# Antibody Fv designs against a Tail Collar domain protein

The target is a Tail Collar domain protein from Pseudomonadota.

Target sequence: MDPILGMIALFSFPFQMEGWAPCDGRLLPIMQYQALYSLMGTTYGGDGQSTFGIPKMAAPAQGMSYQIALNGVYPQRA

Starting Fv (heavy chain HC and light chain LC, each numbered sequentially): VH: QVQLQQSGPELVRPGVSVKISCKGSGYTFTRYAMHWVKQSHAESLEWIGVIFTLVGRTNYNQKFKDKATMTVDISSSTAYLELARLTSEDSAIYYCARSPLTRAMFDYWGQGTLVTVSS VL: DIVMTQTPKFLLVSAGDKVTITCKASQSIGNYLTWYQQKPGQSPKLLIYYASKRHTGVPDRFTGSGYGTDFTFTISTVQAEDLAVYFCQQVSQFPYTFGGGTKVEIK

A model of the two together, with the target as the first chain:
């Protein structure tokens, strides 16, 4: 089951999954993640030339993590 | 059979605006970015900007920020470039070019639209 | 903005010759460099992406190499139909920028 690109999910473990990133507010390079950038822009930071940010979301308990899908099915509009 | 079909040549006087169209066919329009490129002469290509067609998000080259406006109409699979307050320096061929979202490469280009600004 | 310096500006060659074109970026762009061919009266056509990857349908005689700031595009055995202007383009960050072009003419 492929994630939807940019999907945020809560996981019961703290390690970073392949194809996901923890929602820690980090900056990502636009060039490497252009599809995600097309959806989010600089809503969560970045310079909009080479970088953009992802949400910063504290986990509800120790040992958990919110993660955002960096790859996946490009969403469609209703 | 991906095709980008641009609107025809424009001959206009200084001070007016023009709107160029670029109709995409043979592919899912919202799954690709659309770029616009200005060619002033045979050895001068300038990137105007990109529009991400699903959301309508734009990034402009700062040089063209006050000159160019990019829009899309998803229902007709058409991208538009509007050029404001034309001067002779705006005379050029304008291309649309699509790019996959997974890698930045302009894999299909429109045929170009010649804009001539004459006094 | 990242400046792309493309050399030479002109090449006059014979059919069968090797053509070498270089692009130098004003700062590192990794491998985010694309090469285009524009034949007279036509739109640009994608040849090489990510510095060295040949686009579908592009003949083997067209190759690219480089990383960082120095990039090379080569036509190993130039043919008459290769008469065109060739452009490099960096796609590592906005605004995307092109080299000044290289016109290749065949004697």
């Amino acid at each position: 089951m492929d994630p939807i690109l940019g999907m945020i999910a809560l996981f019961s473990f703290p390690f970073q999954m392949e194809g996901w990133a923890p929602c820690d507010g980090r900056l990502l390079p636009i060039m490497q993640y252009q599809a995600l950038y097309s959806l989010m822009g600089t809503t969560y930071g970045g310079d909009g030339q080479s970088t953009f940010g992802i949400p910063k979301m504290a986990a509800p308990a120790q040992g958990m993590s919110y993660q955002i899908a960096l790859n996946g099915v490009y969403p469609q509009r209703a | 059979q991906v095709q980008l079909q641009q609107s025809g040549p424009e001959l206009v006087r200084p001070g007016v605006s023009v709107k160029i169209s670029c109709k995409g066919s043979g592919y899912t329009f919202t799954r690709y970015a659309m770029h616009w490129v200005k060619q002033s002469h045979a050895e001068s290509l300038e990137w105007i900007g990109v529009i991400f067609t699903l959301v309508g998000r734009t990034n402009y080259n700062q040089k063209f920020k006050d000159k160019a406006t990019m829009t899309v109409d998803i229902s007709s699979s058409t991208a538009y470039l509007e050029l404001a307050r034309l001067t002779s320096e705006d005379s050029a061929i304008y291309y649309c070019a699509r790019s996959p979202l997974t890698r930045a490469m302009f894999d299909y280009w429109g045929q170009g639209t010649l804009v001539t600004v004459s006094s | 903005d990242i400046v792309m310096t493309q050399t030479p500006k002109f090449l006059l060659v014979s059919a069968g010759d090797k053509v070498t074109i270089t692009c130098k970026a004003s700062q590192s762009i990794g491998n985010y460099l694309t090469w285009y061919q524009q034949k007279p009266g036509q739109s640009p056509k994608l040849l090489i992406y990510y510095a060295s990857k040949r686009h579908t349908g592009v003949p083997d005689r067209f190759t690219g190499s480089g990383y960082g700031t120095d990039f090379t595009f080569t036509i190993s055995t130039v043919q008459a139909e290769d008469l065109a202007v060739y452009f490099c383009q960096q796609v590592s960050q906005f605004p995307y920028t092109f080299g000044g072009g290289t016109k290749v003419e065949i004697k």

All structures and outcomes here are computed, and none has been measured.

Step 1. HC Met105 changes to Pro and LC Phe94 to Tyr. Met105 has no lasting target contact, while Phe94, in CDR-L3, rests against target Ile30 and Gln49 and hydrogen-bonds to Gln49 through its backbone. With these changes, the target is predicted to find the binder a far looser partner. No reliable pose emerges, so contacts cannot explain the loss. The starting design remains the baseline, the best design so far.

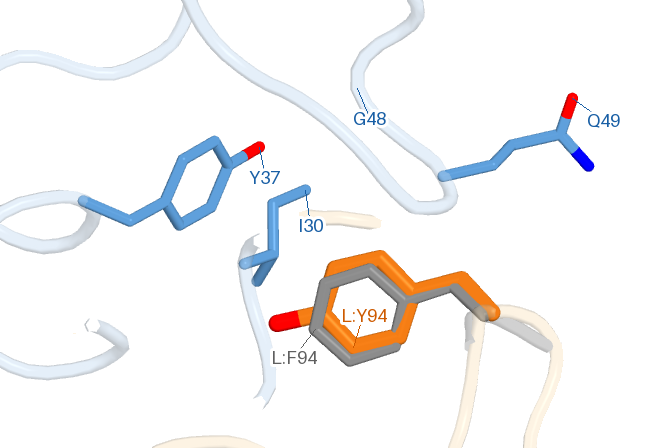
LC Phe94 to Tyr, overlaid on the earlier pose near target Ile30, Tyr37 and Gln49, with the old side chain gray, the new one orange and target residues blue. The close-ups each come from a single predicted structure, whose polar contacts are dashed; the text counts only contacts that most of the models share.

Step 2. In CDR-H2, HC Leu54 changes to Tyr and HC Asn59 to Phe. Leu54 lies against target Tyr74, Pro75 and Arg77, and Asn59 hydrogen-bonds to target Tyr37 and the Gly48 backbone. Predicted binding worsens sharply. Tyr54 adds target Gln76, but Phe59 loses both hydrogen bonds, and neighboring contacts with target Gln34 and Leu39 disappear. Two new rings may crowd this CDR.

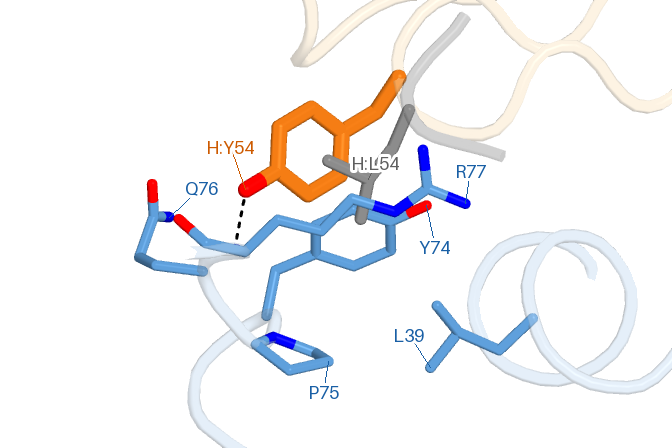
HC Leu54 to Tyr, with target Leu39 and Tyr74 through Arg77.

Step 3. HC Asn59, bonded to target Tyr37 and Gly48, changes to Leu, and HC Ala104, which touches target Met31 from CDR-H3, changes to Asn. Little effect on affinity is expected, and the baseline stays. Leu59 meets target Ile30, while Asn104 hydrogen-bonds to target Gln34. The bonds from Asn59 appear replaceable, perhaps because these contacts compensate.

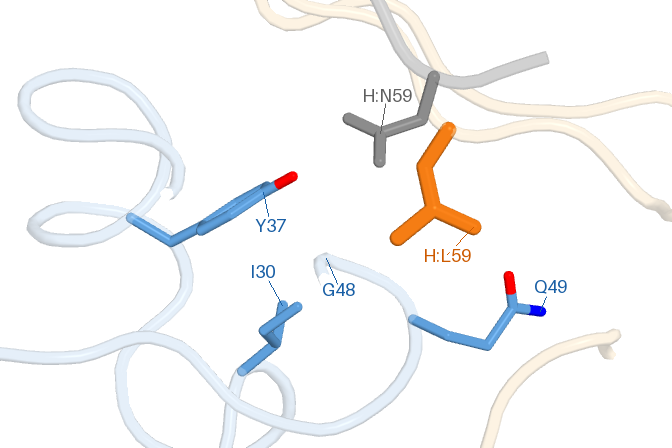
HC Asn59 to Leu, with target Ile30, Tyr37 and Gly48.

Step 4. HC Asn59 changes to Ser and LC Phe94 to Arg, altering both residues that grip the target's Gly48–Gln49 loop. Versus the baseline, this variant is probably a much weaker binder. Ser59 only grazes Gly48. Arg94 keeps the backbone bonds and adds a bond to target Tyr37, but leaves Ile30. Polar contacts may be a poor substitute for that hydrophobic packing.

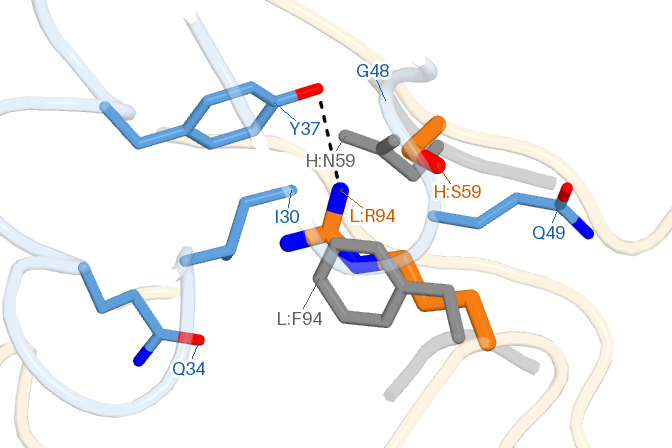
LC Phe94 to Arg and HC Asn59 to Ser, with target Ile30, Tyr37, Gly48 and Gln49.

Step 5. LC Ser92, which brushes target Met31, changes to Ala, and LC Phe94, against target Ile30 and Gln49, changes to His. The computed result is strongly unfavorable. Ala92 behaves much like serine, but His94 loses the packing and the backbone bonds. Its smaller, more polar ring is the likelier cause.

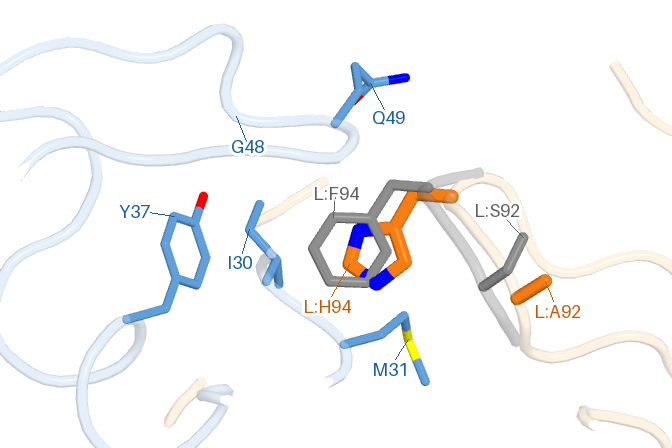
LC Phe94 to His and LC Ser92 to Ala, with target Ile30, Met31 and Gln49.

Step 6. HC Leu101 changes to Ile and LC Tyr32 to Arg. Leu101, in CDR-H3, spans target Ala35 and Tyr74, and Tyr32, in CDR-L1, covers target Met31. Applied to the baseline, the pair is predicted to disfavor binding. Both keep their partners and add a hydrogen bond to the target backbone, yet HC Phe52 loses target Gln34 and HC Arg57 loses its bond to target Ser38. A disturbed fit along the helix may outweigh the gains.

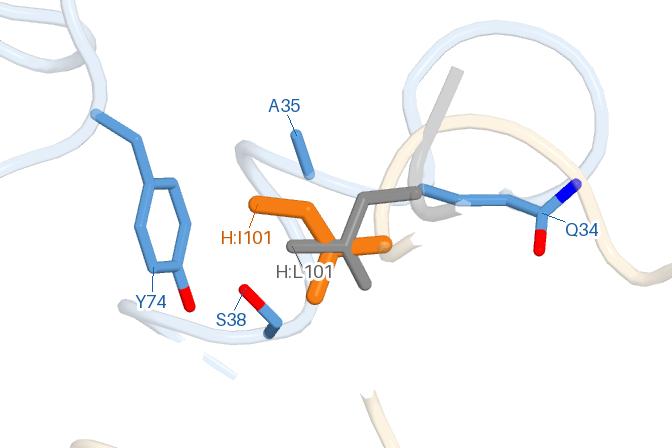
HC Leu101 to Ile, with target Ala35, Ser38 and Tyr74.

Step 7. HC Tyr32, which has no persistent target contact, changes to Phe, and LC Val91, which touches target Met31, changes to Asn. The target is expected to find this an essentially unchanged partner, and the baseline stays. Phe32 remains out of contact and Asn91 only skims Met31, suggesting that the valine's packing contributes little.

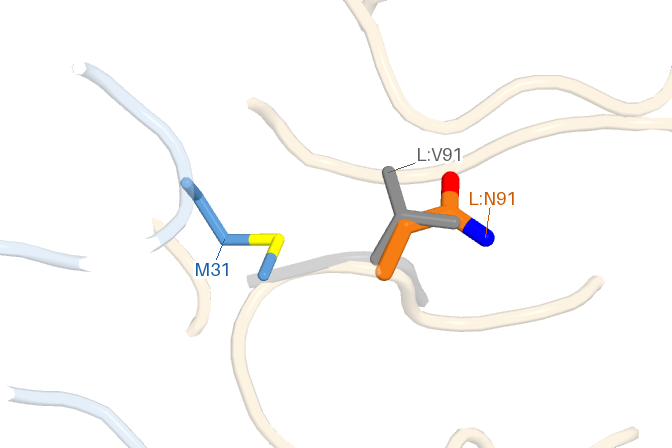
LC Val91 to Asn, with target Met31.

Step 8. HC Phe52 changes to Leu and LC Tyr32 to Phe. Phe52 lies across target Gln34, Tyr37 and Ser38, and Tyr32 covers target Met31. Modelled binding worsens greatly, and no dependable pose is found. Losing the flat ring against the helix is a plausible cause, though the two changes cannot be separated.

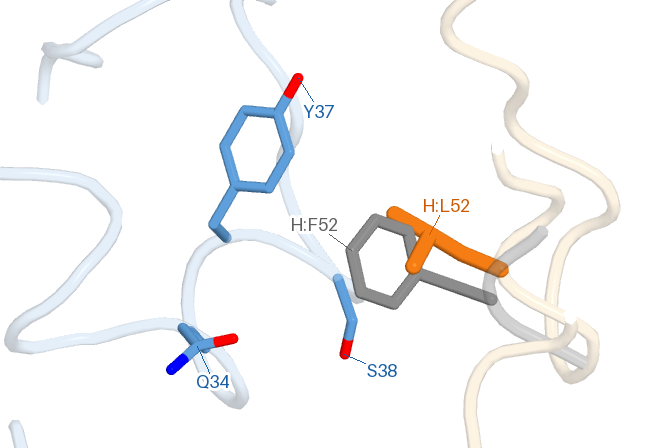
HC Phe52 to Leu, with target Gln34, Tyr37 and Ser38.

Step 9. HC Leu54, against target Tyr74, Pro75 and Arg77, changes to Glu. HC Arg57, which bonds to the backbone of target Ser38 and Leu39 and touches Gly41, changes to Ile. The predicted effect on affinity is beneficial, and this becomes the baseline. Glu54 contacts Tyr74, Gln76 and Arg77, adding a bond to the Arg77 backbone. Ile57 covers Leu39, Met40 and Gly41, where a compact hydrophobic side chain may suit the helix end better than a flexible, charged one.

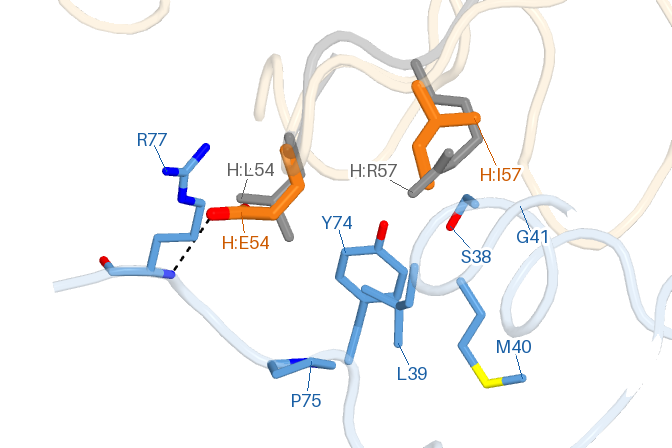
HC Arg57 to Ile and HC Leu54 to Glu, with target Ser38 through Gly41, Tyr74 and Arg77.

Step 10. HC Arg31, which contacts target Tyr74 from CDR-H1 and bonds to its backbone, changes to Val. HC Glu54, bonded to target Arg77, changes to Trp. This variant is probably a weaker binder than the baseline. Val31 still touches Tyr74 and Trp54 covers Tyr74 through Arg77, but neither forms a hydrogen bond. Broader coverage apparently does not repay the lost bonds.

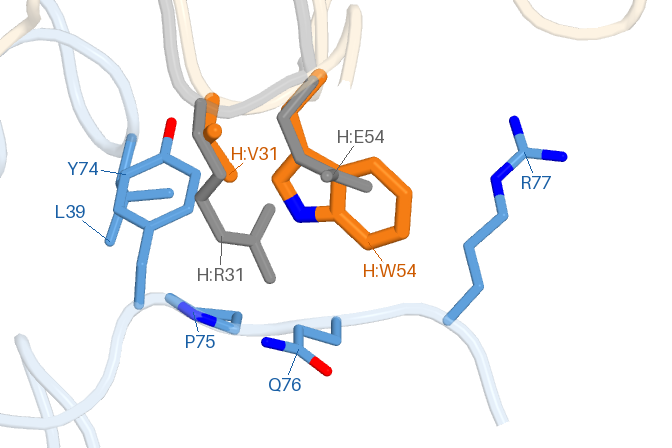
HC Glu54 to Trp and HC Arg31 to Val, with target Tyr74 through Arg77.

Step 11. HC Phe52, on target Gln34, Tyr37 and Ser38, changes to Trp, and HC Leu101, on target Ala35 and Tyr74, changes to Tyr. The prediction is highly unfavorable. Both keep their partners, and Tyr101 also reaches Ser38, while HC Glu54 loses target Gln76 and LC Phe94 loses Tyr37. These shifts hardly explain so large a drop, although the bigger rings may crowd the helix.

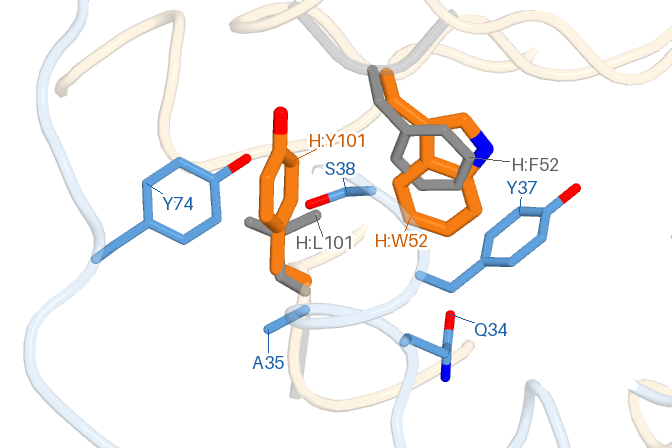
HC Leu101 to Tyr and HC Phe52 to Trp, with target Gln34, Ala35, Tyr37, Ser38 and Tyr74.

Step 12. HC Phe52, against the target helix, changes to Leu, and HC Ile57, on target Leu39 through Gly41, changes to Lys. The pair strongly disfavors predicted binding, and the model cannot settle on a pose. The same happens with Leu52 in step 8, which casts suspicion on the missing ring.

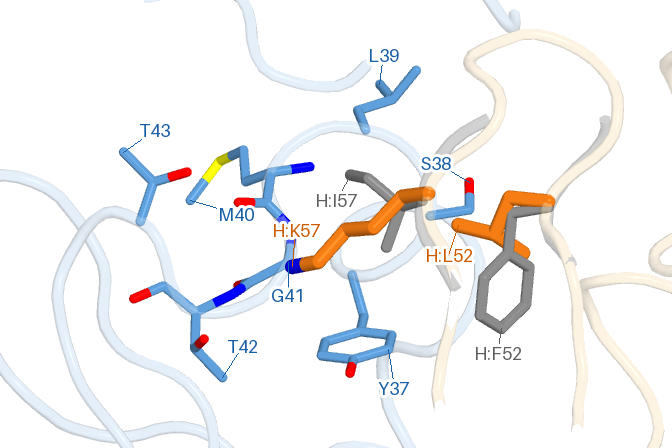
HC Ile57 to Lys and HC Phe52 to Leu, overlaid on the earlier pose near target Tyr37 through Thr43.

Step 13. HC Leu101, between target Ala35 and Tyr74, changes to Pro, and LC Gln93, against target Ser50, changes to Met. The target is expected to find this a much looser partner. Pro101 has only a backbone bond to Ala35, and Met93 shifts to target Gln49. Proline is probably too short to bridge the helix and Tyr74.

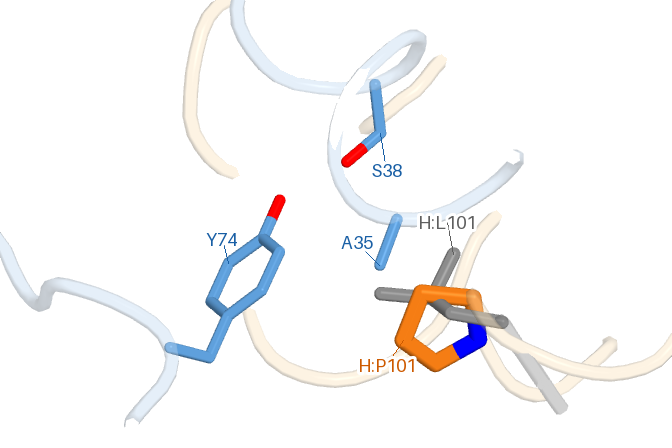
HC Leu101 to Pro, with target Ala35, Ser38 and Tyr74.

Step 14. HC Arg31, bonded to target Tyr74, changes to Asn, and LC Tyr96, which grazes target Gln34, changes to Trp. Predicted binding holds, and the baseline stays. Asn31 scarcely reaches Tyr74. Trp96 and LC Phe94 now meet target Met31, though Phe94 loses one bond to target Gln49. Gains and losses may cancel.

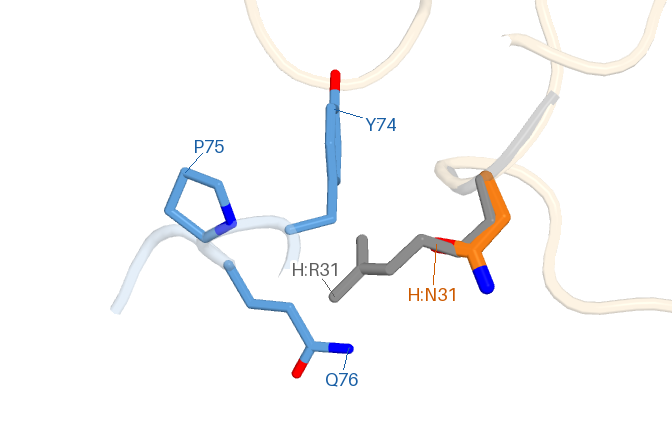
HC Arg31 to Asn, with target Tyr74, Pro75 and Gln76.

Step 15. HC Val55, against target Leu39, changes to Thr, and LC Tyr96, in slight contact with target Gln34, changes to Phe. The expected effect on affinity is beneficial, and both changes enter the baseline. Thr55, similar in shape to valine, keeps Leu39 and adds a hydrogen bond to the target's Ser38 backbone. Phe96 and LC Phe94 close on target Met31. Either the new bond or the hydrophobic cover could explain the gain.

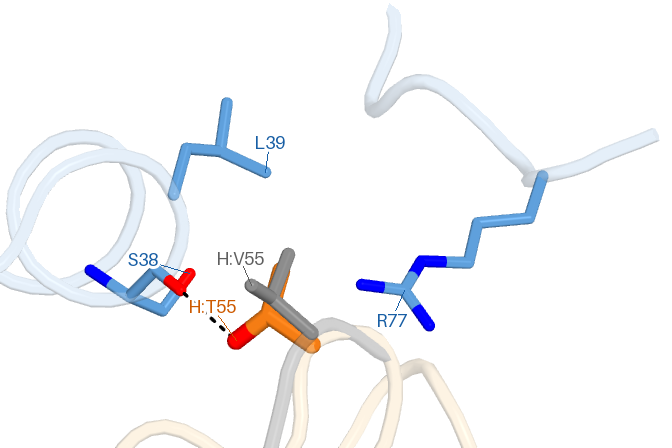
HC Val55 to Thr, with target Ser38, Leu39 and Arg77.

Step 16. HC Thr30, which brushes target Tyr74, changes to Ser. LC Phe94, now against target Ile30, Met31 and Tyr37 and bonded to Gln49, changes to Trp. This variant is probably far weaker than the baseline. Ser30 stays peripheral. Trp94 keeps Ile30 and Met31 but loses Tyr37 and the backbone bonds, and HC Ile57 slips off target Met40 and Gly41. The larger ring may displace the binder.

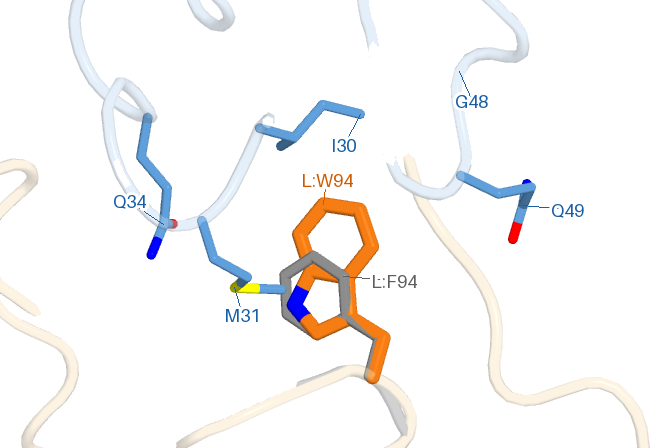
LC Phe94 to Trp, with the old binder overlaid on the new pose near target Ile30, Met31 and Gln49.

Step 17. HC Ile57, on target Leu39 through Gly41, changes to Thr, and LC Val91, now only skimming target Met31, changes to Asp. The modelled result is very unfavorable. Thr57 shifts to target Tyr37 and Ser38, and the LC loses contacts with target Met31, Gln49 and Ser50. Lost hydrophobic cover may be responsible, as may a charge beside Met31, where neutral Asn91 is tolerated.

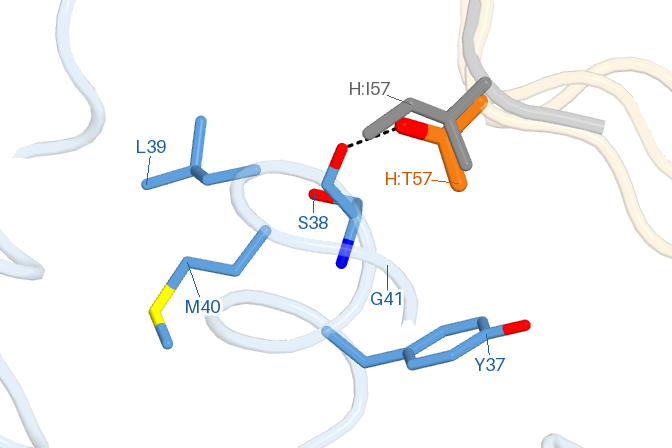
HC Ile57 to Thr, with target Tyr37 through Gly41.

Step 18. HC Glu54, on target Tyr74 and Gln76 and bonded to Arg77, changes back to Leu. HC Pro100, which grazes target Gln34, changes to Asp. The pair is predicted to favor binding, and both changes are kept. Leu54 regains its original contacts. Asp100 barely reaches Gln34, but the backbone of HC Thr102 now bonds to it, perhaps because removing proline lets CDR-H3 relax. The return to leucine suggests that Glu54 is not essential to the gain in step 9.

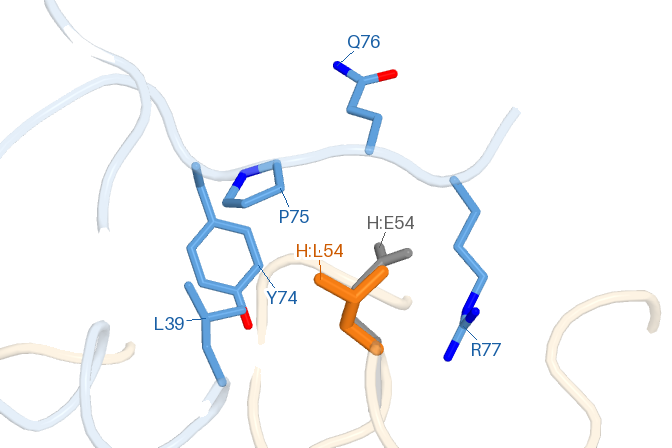
HC Glu54 to Leu, with target Tyr74 through Arg77.

The step 18 design is the best overall, with a confidently modelled interface and far better predicted binding than the start. It carries HC Val55 to Thr, HC Arg57 to Ile, HC Pro100 to Asp and LC Tyr96 to Phe.

Final Fv: VH: QVQLQQSGPELVRPGVSVKISCKGSGYTFTRYAMHWVKQSHAESLEWIGVIFTLTGITNYNQKFKDKATMTVDISSSTAYLELARLTSEDSAIYYCARSDLTRAMFDYWGQGTLVTVSS VL: DIVMTQTPKFLLVSAGDKVTITCKASQSIGNYLTWYQQKPGQSPKLLIYYASKRHTGVPDRFTGSGYGTDFTFTISTVQAEDLAVYFCQQVSQFPFTFGGGTKVEIK

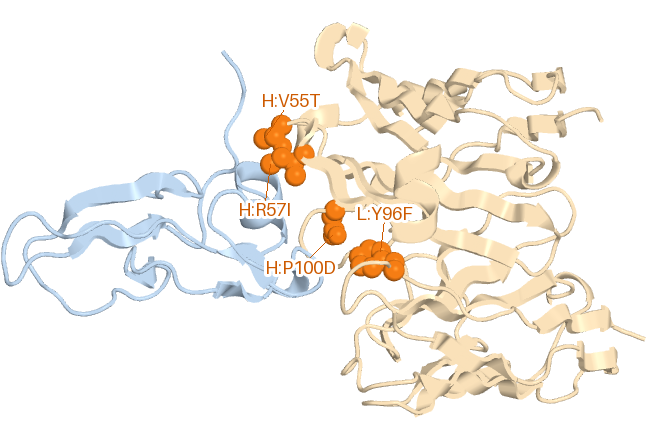
The final complex, with the target pale blue, the binder pale orange and side chains that differ from the start as orange spheres.

The predictions favor close-fitting hydrophobic side chains along the target's helical face. HC Phe52 sits on target Tyr37 and Ser38, HC Leu101 bridges target Ala35 and Tyr74, and LC Phe94 covers target Ile30, Met31 and Tyr37 while its backbone bonds to Gln49. Every variant replacing one of these three fares worse, though always alongside a second change.

Around this core, the predictions favor Ile at HC 57 over target Leu39 through Gly41, Leu at HC 54 against the Tyr74–Arg77 loop, and aromatic rings at LC 32 and 96 around target Met31. Polar groups appear most useful when small and able to reach the target backbone, like HC Thr55 and Asn59, and Asp at HC 100 accompanies a further gain. The changes to avoid, on this paired evidence, are larger rings at HC 52, 54, 59 and 101 or LC 94, a smaller side chain at HC 52, proline at HC 101, and charges beside target Met31.